Biochemist: This site on the YdhG-like domain-containing protein mixes aromatic and aliphatic side chains with charged ones. How does a nanobody cover the greasy parts while leaving the polar groups with partners or water?

The target sequence is: MRKVILESDPDLTEEWKWNSAVWTRSGLVCSAGAFKDHVKVNFFNGASLEDPKGLFNAGLDAKKTRAIDFSERDNIDGSALKDLVRAAVAHNLSAGKKK

The starting nanobody, numbered sequentially along its chain, is: QVKLEESGGGLVQAGGSLRLSCAASGRTDDIDQIGWFRQTPGKERELVAAIDYVLDGIHYADSVKGRFTISRDNAKSTVYLQMNSLKPEDTAVYYCAALELELDVEYWGPGTQVTVSS

Predicted structure:
């Protein structure tokens, strides 16, 4: 999963903040953490992104964020995940987000 | 713009229990994680337990799993660390900390000493 996110955009910056990975480009893009037997990925501006493959399944009532919660047994659509990451980067670039 | 204050530290016998409290005040709405770190002299601070509000989860260090429990009181912006079955190796200064990702800022309390005697 981390590898898929990094492959989406060569200019992503990855930082580990405590126990979570955070990716930025011109602002917050997404974060991820592993819990027991599942993984969660949060997109900070996910409500502004199109999700044609329907990956978002958590945080659906939030104002700005959307998340993907999946078990380690689930097959994740890596291409769809890359598309979401690229859309989040494009969103940040179009908004003139800081750092 | 966030102030953290710890309480509840002290001296306890091995096998005993302590409950640490962290009172968070100020502009706490944008805090993404809040939790506890500990540090012994000559070593780096280590994360003990954290509540992650963005990923909606709780993390524990392997060394404290099953013995420590992090919790919160939503009404009072207070975070607790219940420490059971304490060992001499748990002796450290315990810090409450909060992380605000948007500003890339960490807030830290002054720390409270926990000493576990054998």
């Amino acid at each position: 999963m981390r590898k898929v996110i990094l492959e989406s955009d060569p200019d992503l910056t990855e930082e580990w903040k405590w126990n979570s990975a955070v990716w930025t480009r011109s602002g917050l893009v997404c974060s991820a953490g592993a819990f027991k037997d599942h993984v969660k990925v949060n997109f900070f501006n996910g409500a502004s992104l199109e999700d044609p493959k329907g990956l978002f399944n958590a945080g659906l009532d939030a104002k700005k964020t959307r998340a993907i919660d999946f078990s380690e047994r689930d097959n994740i659509d890596g291409s769809a995940l890359k598309d979401l990451v690229r859309a989040a980067v494009a969103h940040n670039l179009s908004a003139g987000k800081k750092k | 713009q966030v102030k953290l204050e710890e309480s509840g530290g002290g001296l306890v016998q091995a096998g005993g229990s302590l409950r640490l409290s962290c009172a968070a005040s100020g502009r706490t709405d944008d805090i993404d994680q809040i939790g506890w770190f500990r540090q012994t002299p000559g070593k780096e601070r280590e994360l003990v337990a954290a509540i992650d509000y963005v990923l909606d989860g709780i993390h524990y260090a392997d060394s404290v799993k099953g013995r420590f429990t992090i919790s919160r009181d939503n009404a009072k912006s207070t975070v607790y660390l219940q420490m059971n079955s304490l060992k001499p190796e748990d002796t450290a200064v315990y810090y409450c900390a909060a992380l605000e990702l948007e500003l890339d800022v960490e807030y830290w309390g002054p720390g409270t000493q926990v000493t576990v005697s054998s």

Structural biologist: Each mutant addresses that by altering the parent, meaning the best design so far. Every structure and effect here is predicted, and none is measured.

Biochemist: Is the binder with G35Y, in CDR1, weaker or stronger?

Structural biologist: Much weaker, by prediction. The binder's Gly35 only grazes Trp18, on a target loop, and with tyrosine there the complex cannot be placed reliably. Glycine has no side chain, so I infer that a ring crowds the space the indole needs.

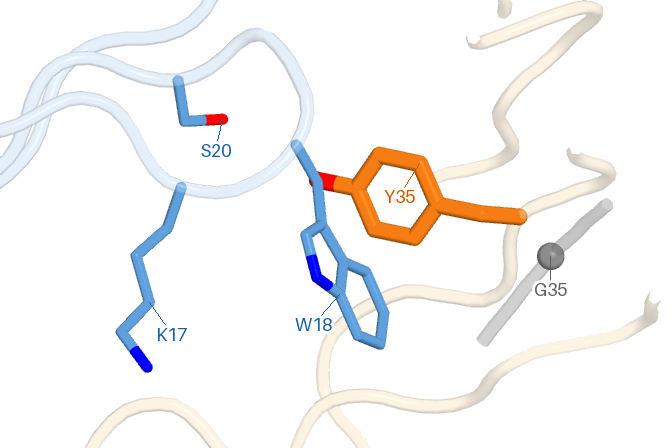
G35Y beside target Lys17, Trp18 and Ser20, with the old residue in gray, the new one in orange and the target's residues in blue. The close-ups each come from a single predicted structure, whose polar contacts are dashed; the text counts only contacts that most of the models share.

Biochemist: Does Q33H, also in CDR1, tend to improve or spoil binding?

Structural biologist: It seems to do neither in the model, so the parent stays. Glutamine and histidine both lie against target Trp18, and exchanging an amide for a similarly sized polar ring apparently adds little.

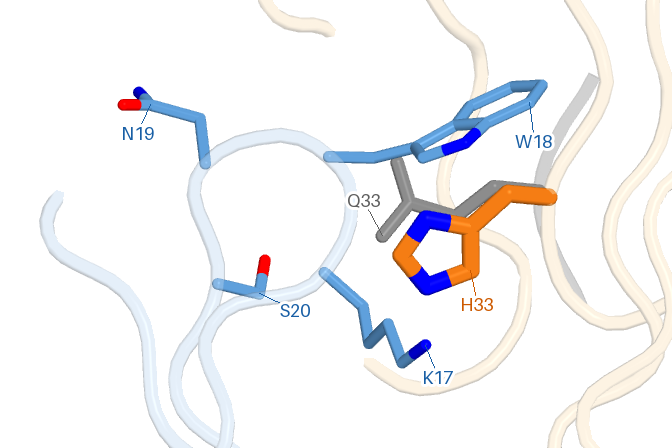
Q33H with target Lys17, Trp18, Asn19 and Ser20.

Biochemist: Any binding penalty from D104G, in CDR3?

Structural biologist: Yes, a predicted penalty. The binder's Asp104 forms a salt bridge with target Lys17, though it also sits near the like charge of target Glu15. The glycine mutant has no dependable pose. The bridge may outweigh the repulsion, or glycine may loosen the loop.

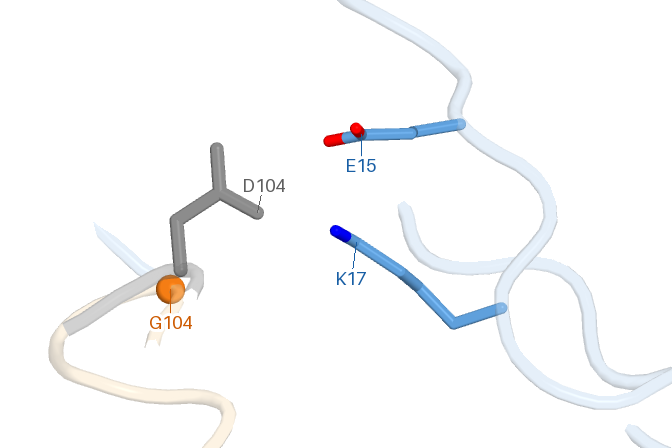
D104G with target Glu15 and Lys17.

Biochemist: Does D56V/L99Y improve binding to the target?

Structural biologist: No, it makes predicted binding worse. In the parent, CDR2 Asp56 just reaches target Lys40, while CDR3 Leu99 rests against target Lys17 and Trp18. The mutant's placement is uncertain. Losing an acid near lysine or adding bulk near tryptophan could each hurt, and this pair cannot separate them.

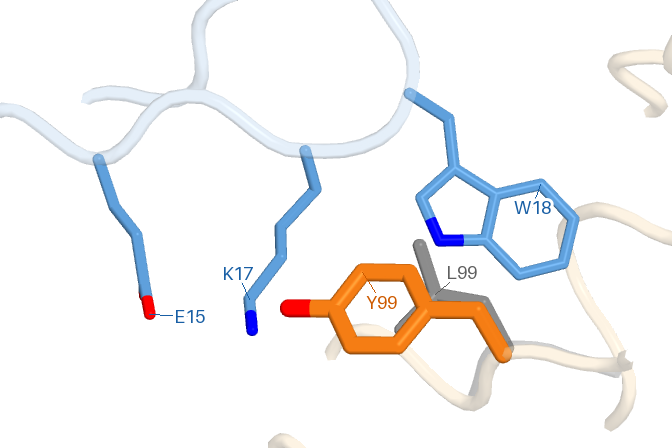
L99Y with target Glu15, Lys17 and Trp18.

Biochemist: Does Q33A/V105T disrupt association with the target?

Structural biologist: No, modelled association is promoted, and this becomes the parent. The binder's Ala33 keeps the contact with target Trp18, while CDR3 position 105 has no consistent contact before or after. In CDR2, His59 gains a hydrogen bond to target Ser20 and packing against target Phe35. The binder may settle differently, but neither change can take the credit alone.

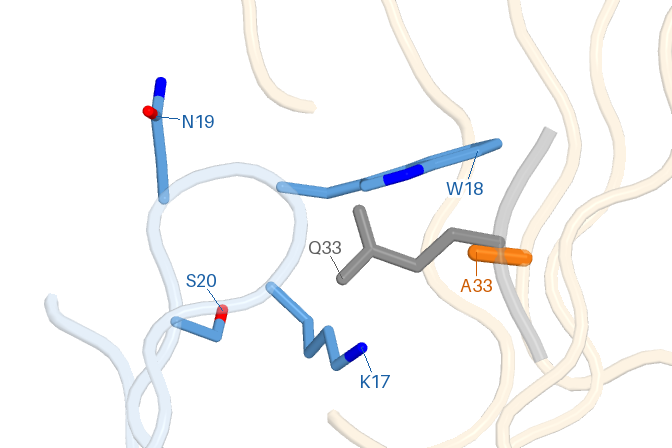
Q33A with target Lys17, Trp18, Asn19 and Ser20.

Biochemist: What does L101V, in CDR3, do to affinity?

Structural biologist: It reduces computed affinity. The binder's Leu101 spans target Lys17, Val22, Leu28 and Phe44, whereas valine reaches only the latter two. Binder Val54 also loses target Phe44, and a new salt bridge from binder Asp56 to target Lys40 does not compensate. Valine seems too short for this largely hydrophobic patch.

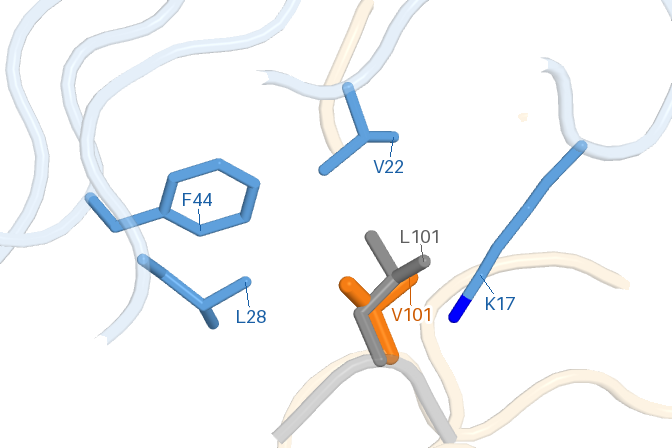
L101V with target Lys17, Val22, Leu28 and Phe44.

Biochemist: Weaker or stronger with G35N?

Structural biologist: Far weaker, the prediction says. Glycine's glancing contact with target Trp18 gives way to a complex with no trustworthy arrangement. Asparagine is smaller and more polar than tyrosine yet also fares badly, which suggests a lack of room.

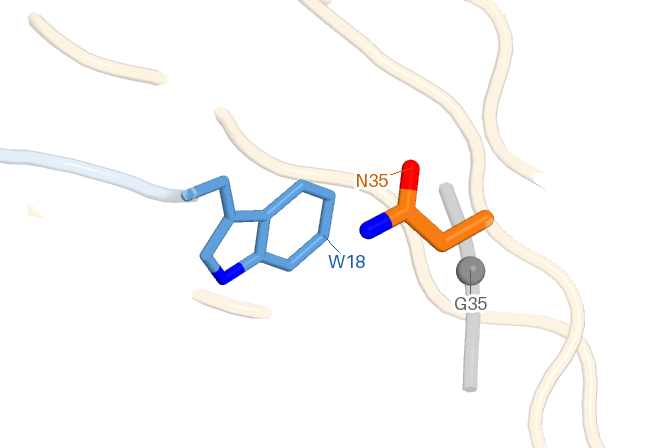
G35N with target Trp18.

Biochemist: Would L55Y, in CDR2, improve binding or spoil it?

Structural biologist: It is expected to spoil it severely. The binder's Leu55 nestles against Ala32, Phe35 and Lys40 on the target's strands, with a backbone hydrogen bond to that lysine. No convincing pose emerges for tyrosine, whose long, rigid ring probably cannot fit there.

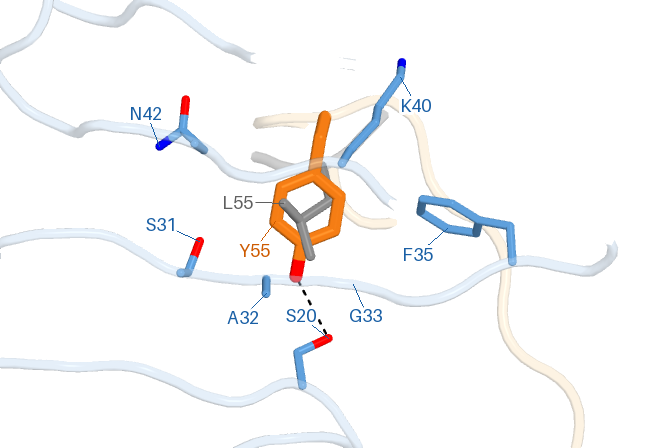
L55Y with target residues including Ala32, Phe35 and Lys40.

Biochemist: Is there a penalty for A33H/Y53F?

Structural biologist: Yes, modelled binding suffers. Binder position 33 still meets target Trp18, and CDR2 position 53 makes no lasting contact with either ring. Binder Leu55 picks up target Asn42, but binder His59 loses its hold on target Ser20 and Phe35. That fits a preference for alanine at 33, although the missing tyrosine hydroxyl could matter too.

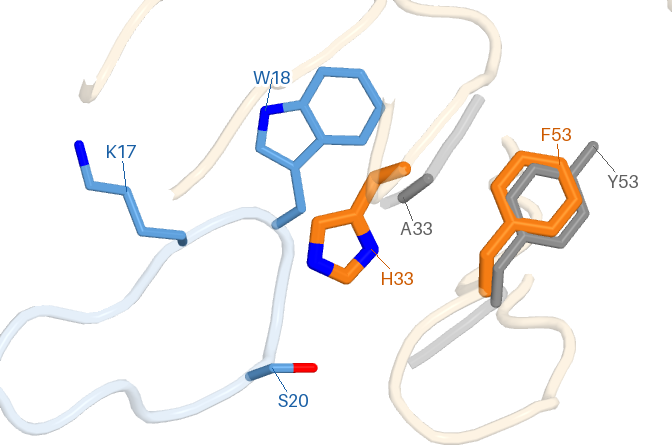
A33H/Y53F with target Lys17, Trp18 and Ser20.

Biochemist: Does E102W, in CDR3, improve binding?

Structural biologist: No, predicted binding worsens. The parent's Glu102 only brushes target Leu28, and tryptophan merely skims that residue and target Lys99. The contacts explain little, though a large ring left mostly unburied is plausibly a poor trade for a well-solvated acid.

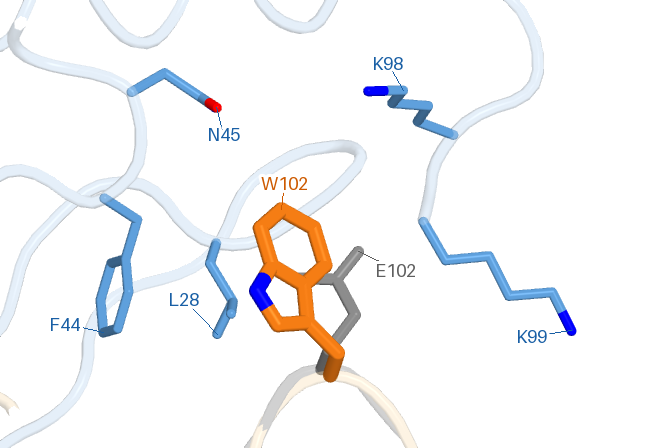
E102W with target residues including Leu28, Lys98 and Lys99.

Biochemist: Is association disrupted by E106P, further along CDR3?

Structural biologist: Yes, in the model it is. The binder's Glu106 hydrogen-bonds to target Trp18, while proline offers only packing. Binder Asp104 also loses its salt bridge to target Lys17 and its proximity to target Glu15, as binder Leu103 gains a backbone hydrogen bond to that lysine. Proline's constrained backbone may reshape the loop.

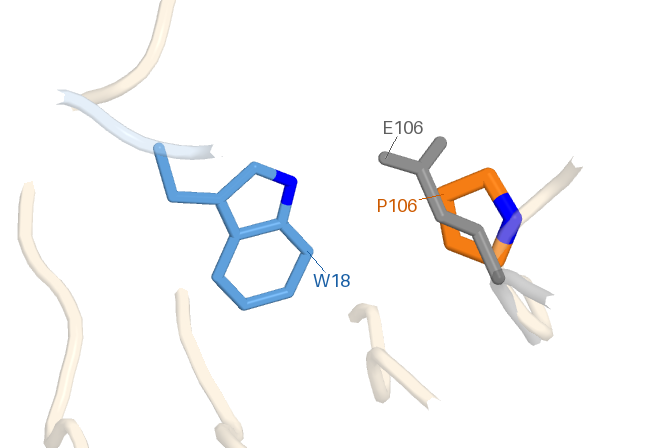
E106P with target Trp18.

Biochemist: What happens to affinity with G35D/A97R?

Structural biologist: Computed affinity falls sharply. The binder's Gly35 lightly touches target Trp18 and CDR3 Ala97 sits against it, but the mutant cannot be positioned with confidence. Two larger, charged residues probably crowd the indole. That agrees with the other changes at 35, leaving arginine's own share unknown.

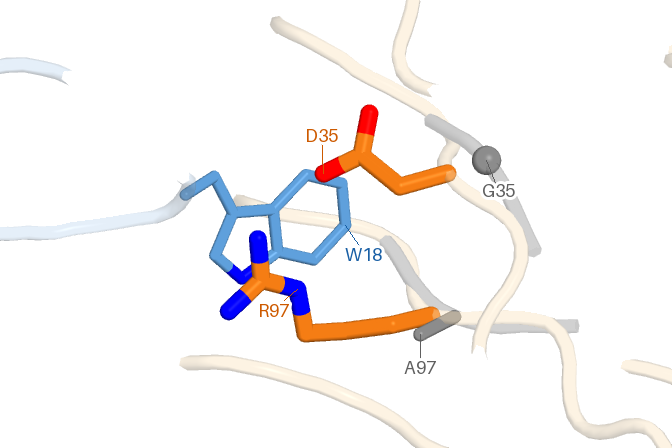
G35D/A97R laid onto the parent's pose, with target Trp18.

Biochemist: Is the L55I mutant weaker or stronger?

Structural biologist: It is predicted to be much weaker. Leucine engages target Ala32, Phe35 and Lys40, yet its isomer yields no reliable complex. Isoleucine is similarly greasy but branches next to the backbone. Taken with the tyrosine result, this suggests that the position depends on shape.

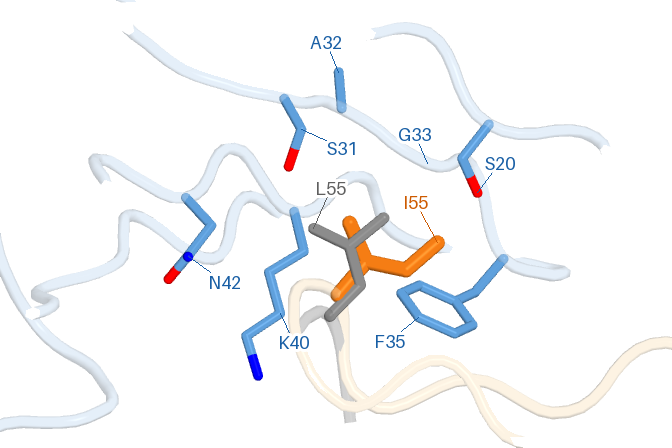
L55I with target residues including Ala32, Phe35 and Lys40.

Biochemist: Does L99Y on its own tend to help or spoil binding?

Structural biologist: It spoils modelled binding badly. This parent's Leu99 leans on target Trp18, and with tyrosine the binding geometry is unresolved, perhaps because the ring is too bulky. This change may explain the D56V/L99Y result, although that smaller loss comes from a different parent.

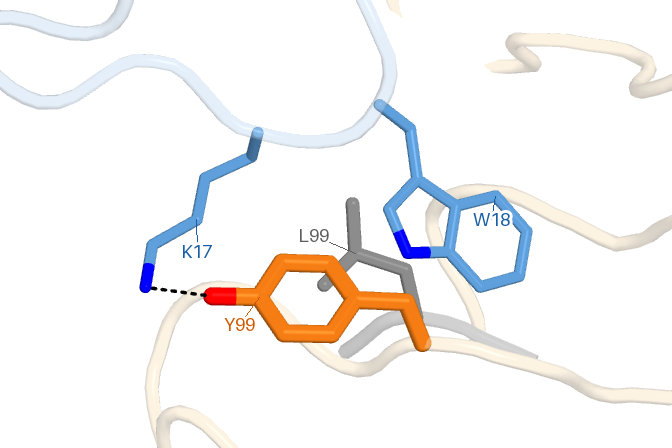
L99Y with target Lys17 and Trp18.

Biochemist: Any cost to binding from L101M?

Structural biologist: Yes, a computed cost. Methionine retains target Val22, Leu28 and Phe44 but lacks leucine's contact with target Lys17. Valine misses that lysine too, so leucine's combination of reach and a branched tip may be what covers the whole patch.

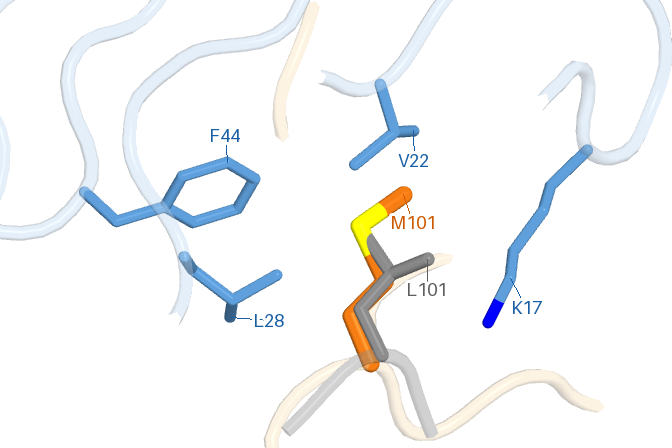
L101M with target Lys17, Val22, Leu28 and Phe44.

Biochemist: Does D52N, in CDR2, improve binding?

Structural biologist: Yes, by prediction, and the change is carried forward. In this parent, Asp52 hardly reaches target Ser20, whereas asparagine hydrogen-bonds to it. Binder Leu55 gains target Ser31, and binder His59 trades target Ser20 and Phe35 for a hydrogen bond to target Asn19. A neutral amide can both donate and accept hydrogen bonds and is easier to bury than a carboxylate, which may be the advantage.

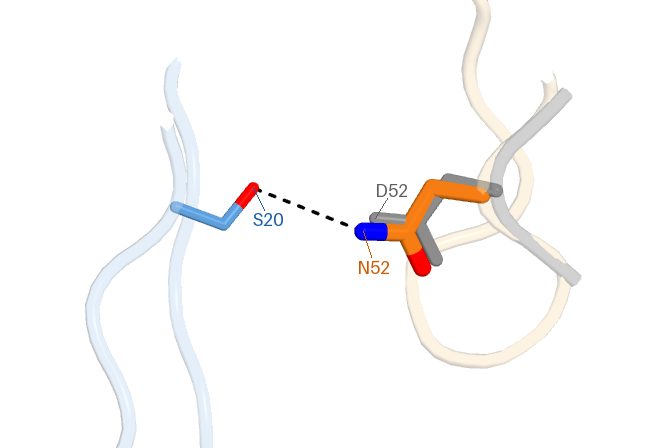
D52N with target Ser20.

Biochemist: Does G57I, in the same loop, disrupt association?

Structural biologist: No, it is expected to promote it, and this mutant becomes the parent. The binder's Gly57 scarcely meets target Phe35, while isoleucine lies across target Gly33, Phe35 and Lys40. Binder Leu55 gives up that phenylalanine, and binder Ala50 eases off target Trp18. Covering more of the strand surface with a hydrophobic side chain seems to outweigh those losses.

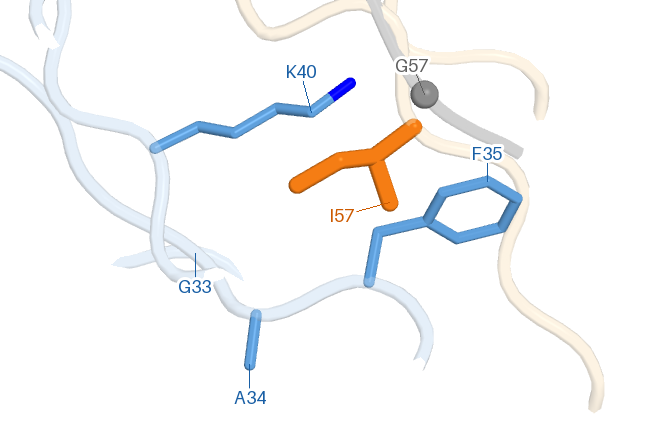
G57I with target Gly33, Ala34, Phe35 and Lys40.

Biochemist: What does A50Y, also in CDR2, do to affinity?

Structural biologist: It greatly reduces predicted affinity. Alanine makes only marginal contact with target Trp18, while tyrosine presses against it and hydrogen-bonds to its backbone. However, framework Leu47 loses that tryptophan, binder Asp56 loses a backbone hydrogen bond to target Lys40, and binder His59 loses packing against target Asn19. The ring appears to make its own contacts by displacing others.

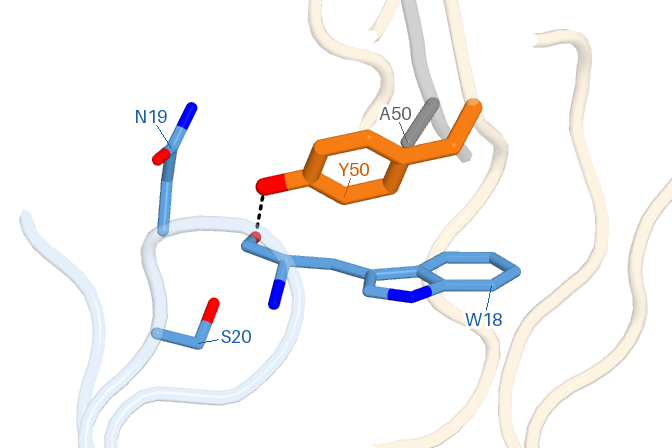
A50Y with target Trp18, Asn19 and Ser20.

Biochemist: Which design comes out best overall?

Structural biologist: The one carrying Q33A/D52N/G57I/V105T. It is predicted to bind far better than the starting nanobody, with moderate confidence in the modelled interface.

Its sequence is: QVKLEESGGGLVQAGGSLRLSCAASGRTDDIDAIGWFRQTPGKERELVAAINYVLDIIHYADSVKGRFTISRDNAKSTVYLQMNSLKPEDTAVYYCAALELELDTEYWGPGTQVTVSS

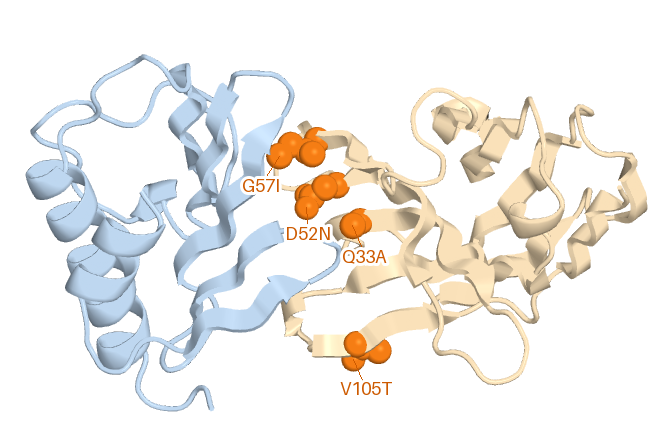
The whole final complex, with the target in pale blue, the binder in pale orange and the side chains that differ from the start as orange spheres.

Biochemist: So what does this target want from a binder?

Structural biologist: The predictions favor a roomy, mostly hydrophobic cradle for target Trp18. The binder's Ala33, Ala97 and Leu99 line it, together with framework Phe37 and Leu47, and Glu106 supplies a hydrogen bond. Binder positions 35 and 50 do best left as glycine and alanine. The support for Ala33 comes only in company with Thr105.

Along the target's strands, the models favor leucine at binder position 55 and isoleucine at 57, with binder Val54 against target Asn42 and Phe44. Leucine at binder position 101 best covers the patch from target Lys17 to Phe44. Polar partners complete the interface: binder Asp56 pairs with target Lys40, binder Asp104 with target Lys17, and binder His59 with target Asn19. Asparagine is preferred to aspartate at binder position 52, although its hydrogen bond to target Ser20 is not a steady feature of the final model.

The predictions disfavor added bulk around the tryptophan, a large ring at binder position 102, glycine at 104 and proline at 106. Even conservative replacements of the binder's Leu55 and Leu101 lose ground, so hydrophobic side chains here appear to need the right shape as well as enough room.